# Side-chain edits to a minibinder against a bacterial globin domain

A protein surface that mixes charged and nonpolar groups poses a chemical problem: a binder must cover the nonpolar patches without stripping water from charges that it leaves unpaired. The site studied here, on a bacterial globin domain-containing protein, was such a surface, with leucines and tyrosines lying among carboxylates and arginines.

Target sequence: MVSQKTIEIVKATAPIIKEKGEEITRRMYQIAFEERPDYKRSFETTWMQHLDGGGQAHKLAAAVYAYATHIDRLDELAKAVETIAHRHVETRILPEQYPLIGEKLLQAMKDVLQDAATDEVISAWAEAYDALANIFIQKEKAIYKQEDQELTNHLATANNTVASN

Starting sequence of the 64-residue minibinder: MTEEERNFLEADSEMRFGLYLYKNGLLSKKIAKIFVRRVFTTGLSPEERLKYYPYYEQFFDAID

The predicted pose of the binder on its target:
């Protein structure tokens, strides 16, 4: 549950995210790549293939803006959240990556927004990010569990077929 | 050998087995993708998954 103070700050900063969101997300990816250059393939398949205006940084910035404007009515984003969670499983997003990405996002906000990124603004966005990350972690955990059951059922069926033959 | 080394070797072997099954038509593409994701998510600790993520991408790529 996100505090009322955080809701107010996140909604109040949404216009800044609309204007500077892509700059923030590009900076976030830059920071992440500098920390783990061995993740080069992941970055190349996400943001580098789409740098010409349709890239992942642009898409993520739009998602951040949509979250900012809907933080107190997340049910209106339910379909988008479900779609993104399935995509995250397909691309092997892990629960332990969410805190690391959050750190990079908050640092990118500081770098881009400078004086506008007050401690109060950063604290609000940290709370907002943690709430969203937990929603995704729980949905993705359920999808992984469903996949595990599907694989288990498949292997049980294959074993029965071999034993019958 | 250390626990991390054992986990790595076991996960690597299981992924190669999954690819073998896929390439010989014994697993569909969908099931093969799920197989290698399960090996990765259950066969390694969270720290090992972060450390070895780029190495294990080769197995996902081989199915795509």

The structures and binding effects described here, however plausible, were predicted rather than measured. The binder faced the target with its second and third helices, and each mutant was made from, and compared with, the best design so far, called the working design.

1. P54H replaced a helix 3 proline that lay against target D38 and Y39. After this edit, the binder was predicted to bind more loosely. The histidine met target R41 instead, and binder L50 lost its backbone hydrogen bonds to target R36 and Y39. The compact proline probably let the helix sit closer to this target loop.

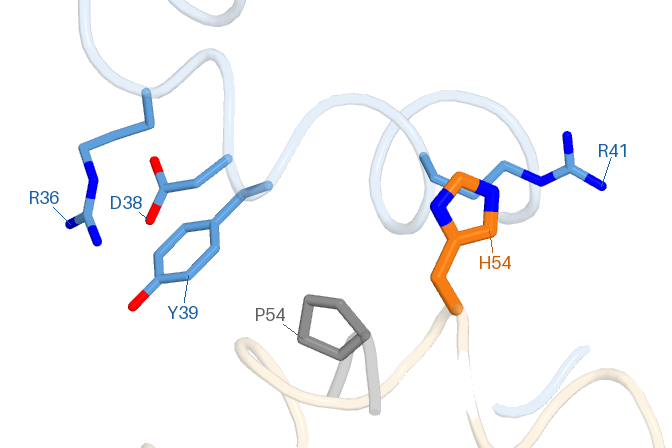
P54H near target R36, D38, Y39 and R41, with the old side chain gray, the new one orange and target residues blue. Each close-up shows one of several predicted models, with close polar atoms joined by dashes; the text follows the consensus of the predictions, so the two can differ.

2. L50E put a carboxylate on helix 3 where leucine had touched target E96 and L100 and made backbone hydrogen bonds to R36 and Y39. With this edit, the modelled hold on the target loosened. No reliable bound arrangement emerged, but an acid would plausibly be unwelcome between a glutamate and a leucine.

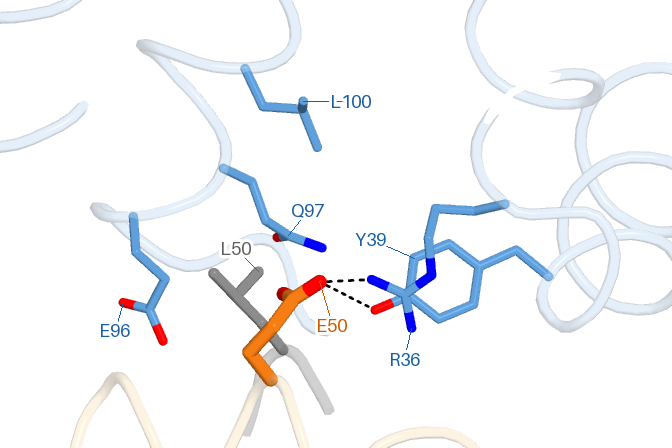
L50E with target R36, Y39, E96, Q97 and L100.

3. Y53W enlarged a helix 3 ring that rested on target Y39, R92 and L94 and hydrogen-bonded to the backbone of T91 and R92. Should the binder carry this edit, its affinity was expected to hold roughly steady. Tryptophan kept the contacts with target Y39 and L94 and the bond to R92, suggesting that another aromatic donor could serve. The working design retained tyrosine.

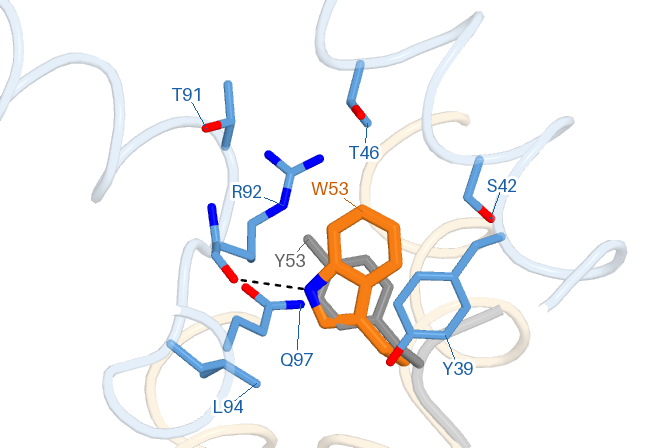
Y53W among target Y39, S42, T91, R92 and L94.

4. R49L removed a helix 3 arginine that lay on target L94 and formed a salt bridge with E96. When leucine was put here, predicted affinity fell sharply. The binder could not be placed with confidence. Leucine offered nonpolar surface but no charge, so the missing ion pair was the likely cause.

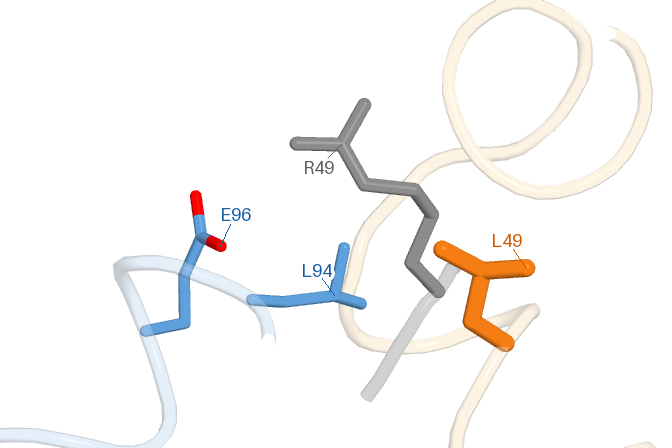
R49L beside target L94 and E96.

5. K30E and I34A on helix 2 came with L50K on helix 3. Binder K30 had paired with target E150, I34 had touched target E147, and L50 had met target E96 and L100. The computed outcome for binding was a steep decline. No dependable complex was obtained, and repulsion from target E150 or lost packing at either other position could have been responsible.

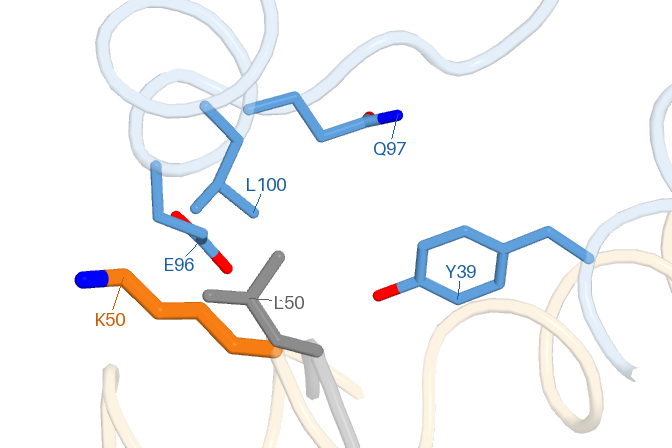
L50K with target Y39, E96, Q97 and L100.

6. K30L, K51E and Y53R changed, respectively, the partner of target E150, a helix 3 lysine with a backbone hydrogen bond to target R36, and the ring beside target R92. The predicted affinity conferred by these edits trailed far behind that of the working design. The binding geometry was uncertain. Placing arginine beside arginine may have hurt, but no edit could be singled out.

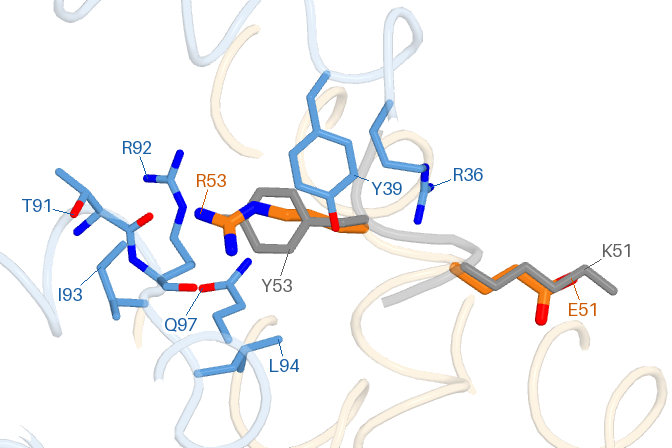
Y53R and K51E laid onto the earlier design's pose, near target R36, Y39, R92 and L94.

7. R49E reversed the charge of the helix 3 residue that touched target L94 and paired with E96. After this edit, the binder was expected to bind less tightly. Its position on the target was unresolved. Both replacements of this arginine pointed to the value of the salt bridge, although nothing in the contacts explained why glutamate cost less than leucine.

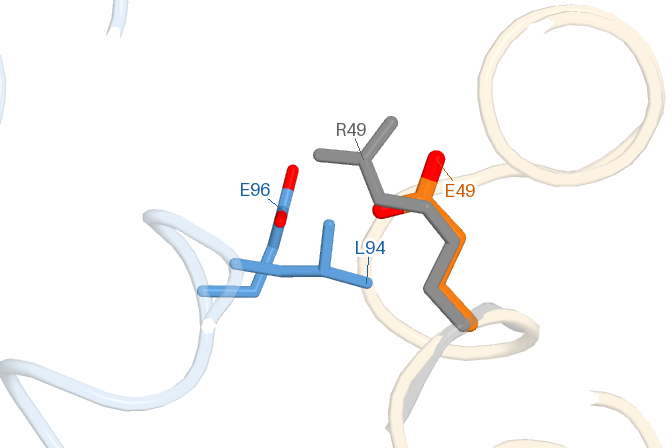
R49E beside target L94 and E96.

8. R38E reversed a charge on helix 2, where arginine had lain along target D148 and L151 and formed a salt bridge with the aspartate. With this edit, the computed hold on the target loosened greatly. The model gave no trustworthy placement, but repulsion from target E147 and D148 was a reasonable explanation.

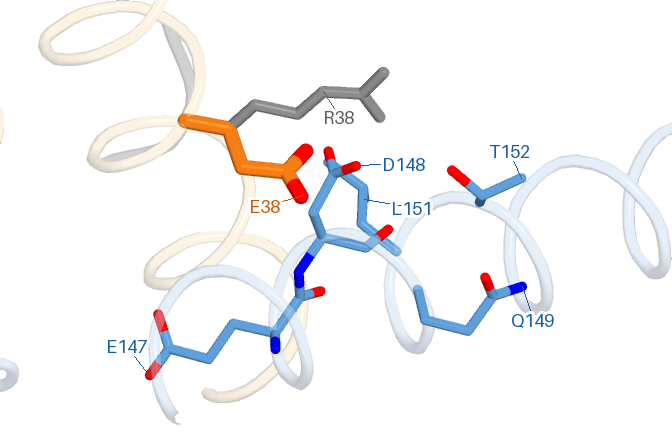
R38E laid onto the earlier design's pose, near target E147, D148, L151 and T152.

9. R38M gave that same neighbor of target D148 and L151 a long, neutral side chain. Should the binder carry methionine here, its affinity was predicted to stay about level. Methionine still covered target L151, while binder R37 took up a salt bridge with target D148. The charge at position 38 thus seemed dispensable when packing remained and a neighbor compensated. The edit was not kept.

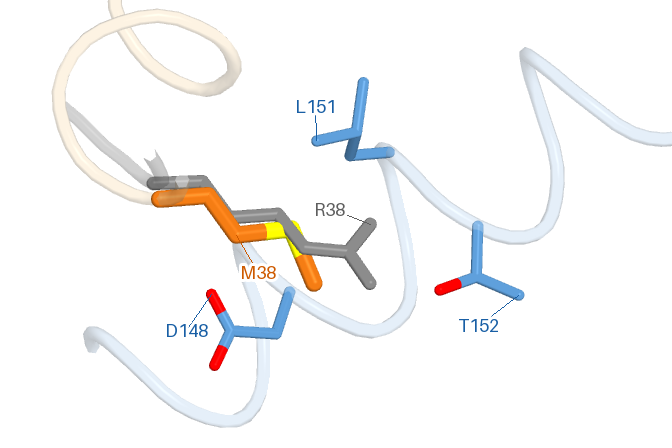
R38M with target D148, L151 and T152.

10. I31V shortened a helix 2 side chain that touched target E150 and H154. When valine was put into the binder, predicted affinity rose, and this mutant became the working design. Valine retained only target H154, the salt bridge to target D148 passed from binder R38 to R37, and binder L50 reached target Q97. A small resettling of the helices may have helped, since the local contacts did not explain the gain.

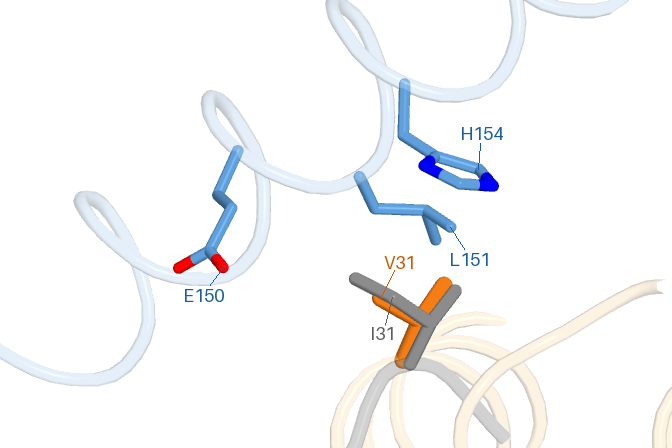
I31V with target E150, L151 and H154.

11. F35V and R38L altered helix 2 residues that covered target L151, the arginine also hydrogen-bonding to T152, while Y56W enlarged a helix 3 ring against target R92. The predicted outcome for binding was a large decline. No bound structure could be trusted. Shorter side chains may have uncovered target L151, or tryptophan may have crowded R92.

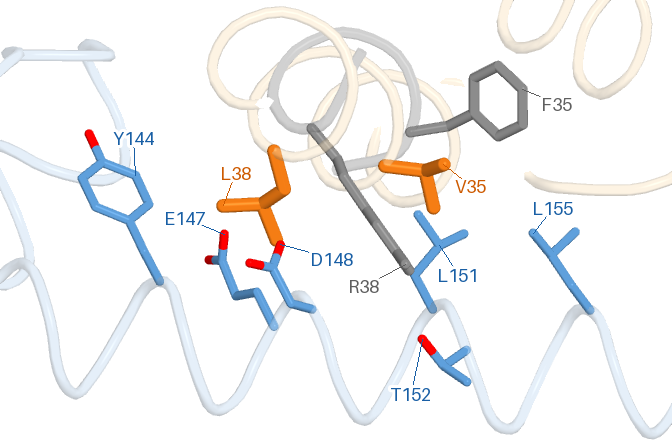
R38L and F35V laid onto the earlier design's pose, near target D148, L151, T152 and L155.

12. E57L replaced a helix 3 glutamate that lay against target R92 and paired with its charge. The modelled affinity conferred by leucine fell far short of the working design's. Leucine only grazed target S42, and binder D64 also lost its salt bridge to target R92. That arginine apparently needed an acidic partner.

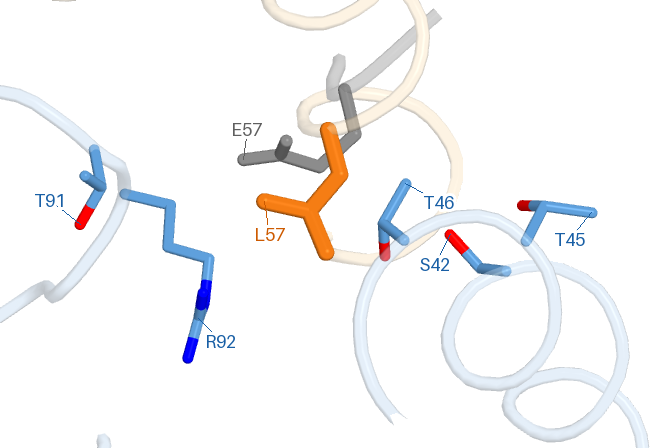
E57L near target S42, T45, T46, T91 and R92.

13. E10I changed a helix 1 residue with no lasting target contact, L26K a loop residue that brushed target H154, and K30R the helix 2 partner of target E150. After these edits, the binder was predicted to bind tighter, and all three entered the working design. Binder R30 kept the salt bridge, I10 and K26 made no persistent contact, and binder K33 gained an ion pair with target E90. Other salt bridges were lost, however, and the source of the gain remained unclear.

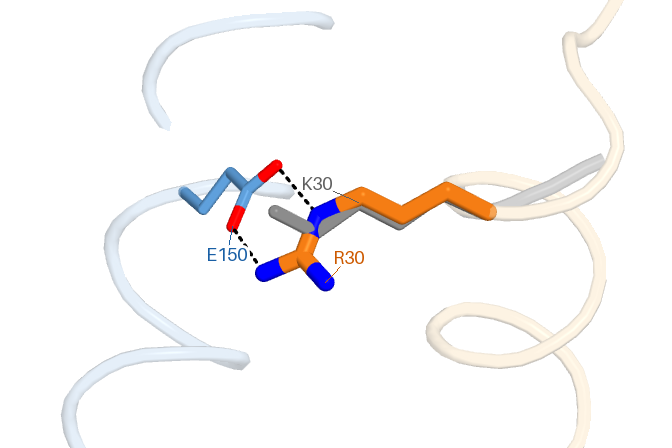
K30R opposite target E150.

14. V31L lengthened the helix 2 valine, which touched only target H154. With this edit, the modelled hold on the target tightened, and leucine was carried forward. It spanned target E150, L151 and H154, while binder K26 gained a backbone hydrogen bond to that histidine. Because the equally large isoleucine had fared worse than valine, shape probably mattered more than size: leucine branches farther from the backbone and may have reached target L151 more easily.

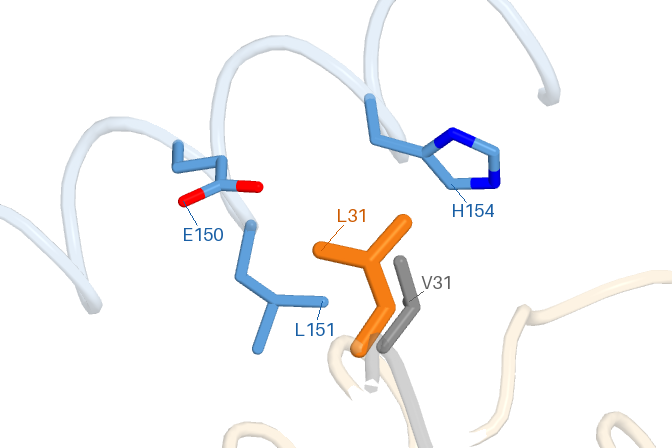
V31L with target E150, L151 and H154.

15. I34T changed a helix 2 residue resting on target E147 and L151. It came with two helix 3 edits, Y52F at a position without stable target contact and E57L at the partner of target R92. Should the binder carry all three, its affinity was expected to fall. Threonine kept the isoleucine's contacts, but leucine only skimmed target R92. The lost salt bridge was the leading suspect, since E57L alone had been harmful in mutant 12.

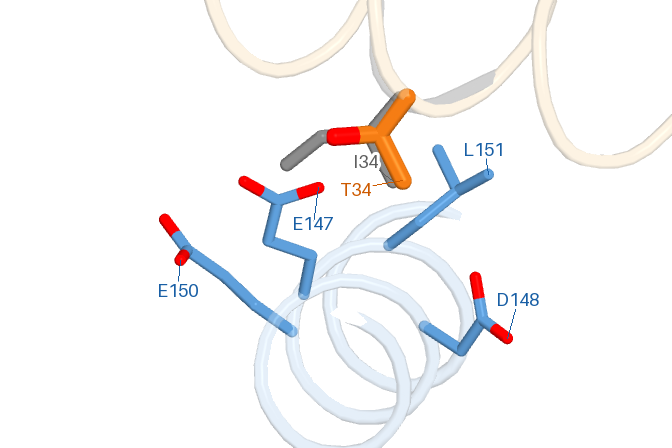
I34T with target E147, D148, E150 and L151.

16. F35R on helix 2 accompanied Y53F and D61E on helix 3. The old residues had, in that order, covered target L151, hydrogen-bonded to the backbone of R92, and paired with R41. When these edits were put into the binder, computed affinity fell. The contacts with target L151 and R41 survived, but phenylalanine, lacking a hydroxyl, lost the bond to R92. Either that loss or the new charge beside target L151 could have contributed.

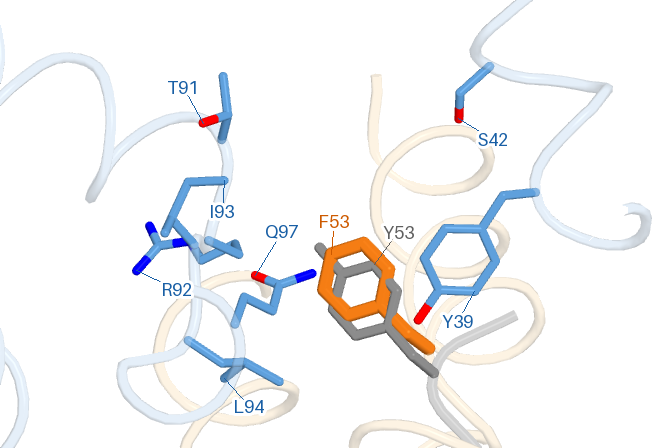
Y53F among target Y39, T91, R92, L94 and Q97.

17. L27K placed a charge in the binder loop, where leucine had lightly touched target L151, H154 and L155. The predicted outcome for binding was a severe decline. Lysine kept only a glancing contact with target L155, binder K26 lost its bond to target H154, and binder L31 slipped off target L151. Despite its faint contacts, the leucine had probably supported the packing around it.

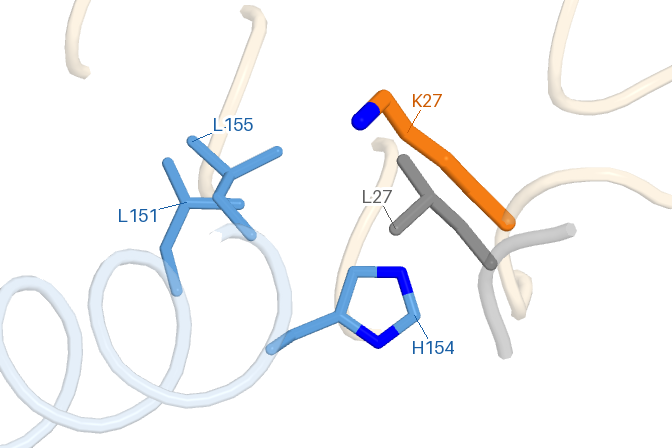
L27K near target L151, H154 and L155.

18. R38N shortened the helix 2 arginine that engaged target D148, L151 and T152, while Y56Q and D61E changed the helix 3 partners of target R92 and R41. The computed affinity conferred by these edits lay far below that of the working design. Asparagine hydrogen-bonded to target D148 but no longer reached L151, glutamine left R92, and glutamate scarcely met R41. The damage may have been shared between both helices.

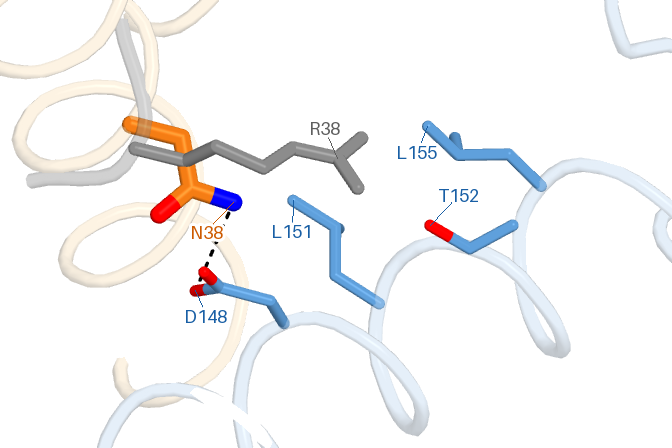
R38N with target D148, L151, T152 and L155.

The best design overall was mutant 14, which differed from the start by E10I, L26K, K30R and I31L. It was predicted to bind far better than the starting design, and its interface was modelled with confidence.

Final sequence: MTEEERNFLIADSEMRFGLYLYKNGKLSKRLAKIFVRRVFTTGLSPEERLKYYPYYEQFFDAID

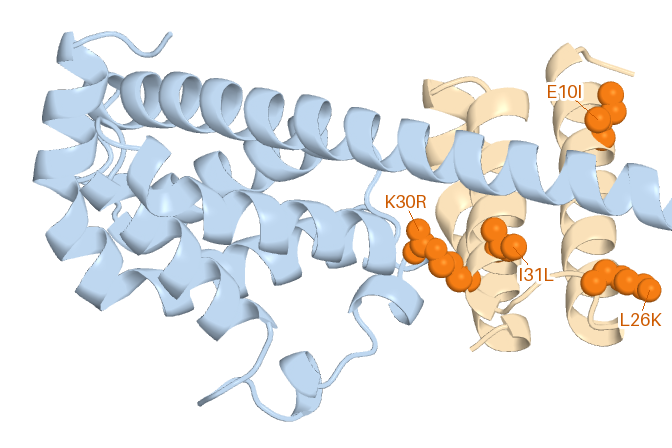
The whole final complex, with the target pale blue, the binder pale orange and side chains that differ from the start as orange spheres.

On helix 2, the predictions favored a nonpolar patch edged with positive charge. Binder L31, I34 and F35 gathered around target L151, apparently supported by loop residue L27, while binder R30 paired with target E150 and binder R37 with target E147 and D148. Leucine was the best residue tried at position 31. Position 38 suited a long side chain, arginine or methionine, able to reach target L151.

On helix 3, the predictions favored arginine at 49 against target E96, leucine at 50 against target L100, and compact proline at 54 beside target Y39. Position 53 suited an aromatic ring that could donate a hydrogen bond, and the acids at 57 and 61 answered target R92 and R41. The edits to avoid were those that put acids at 38, 49 or 50, put lysine at 27 or histidine at 54, or traded the salt bridge at 49 or 57 for a nonpolar side chain.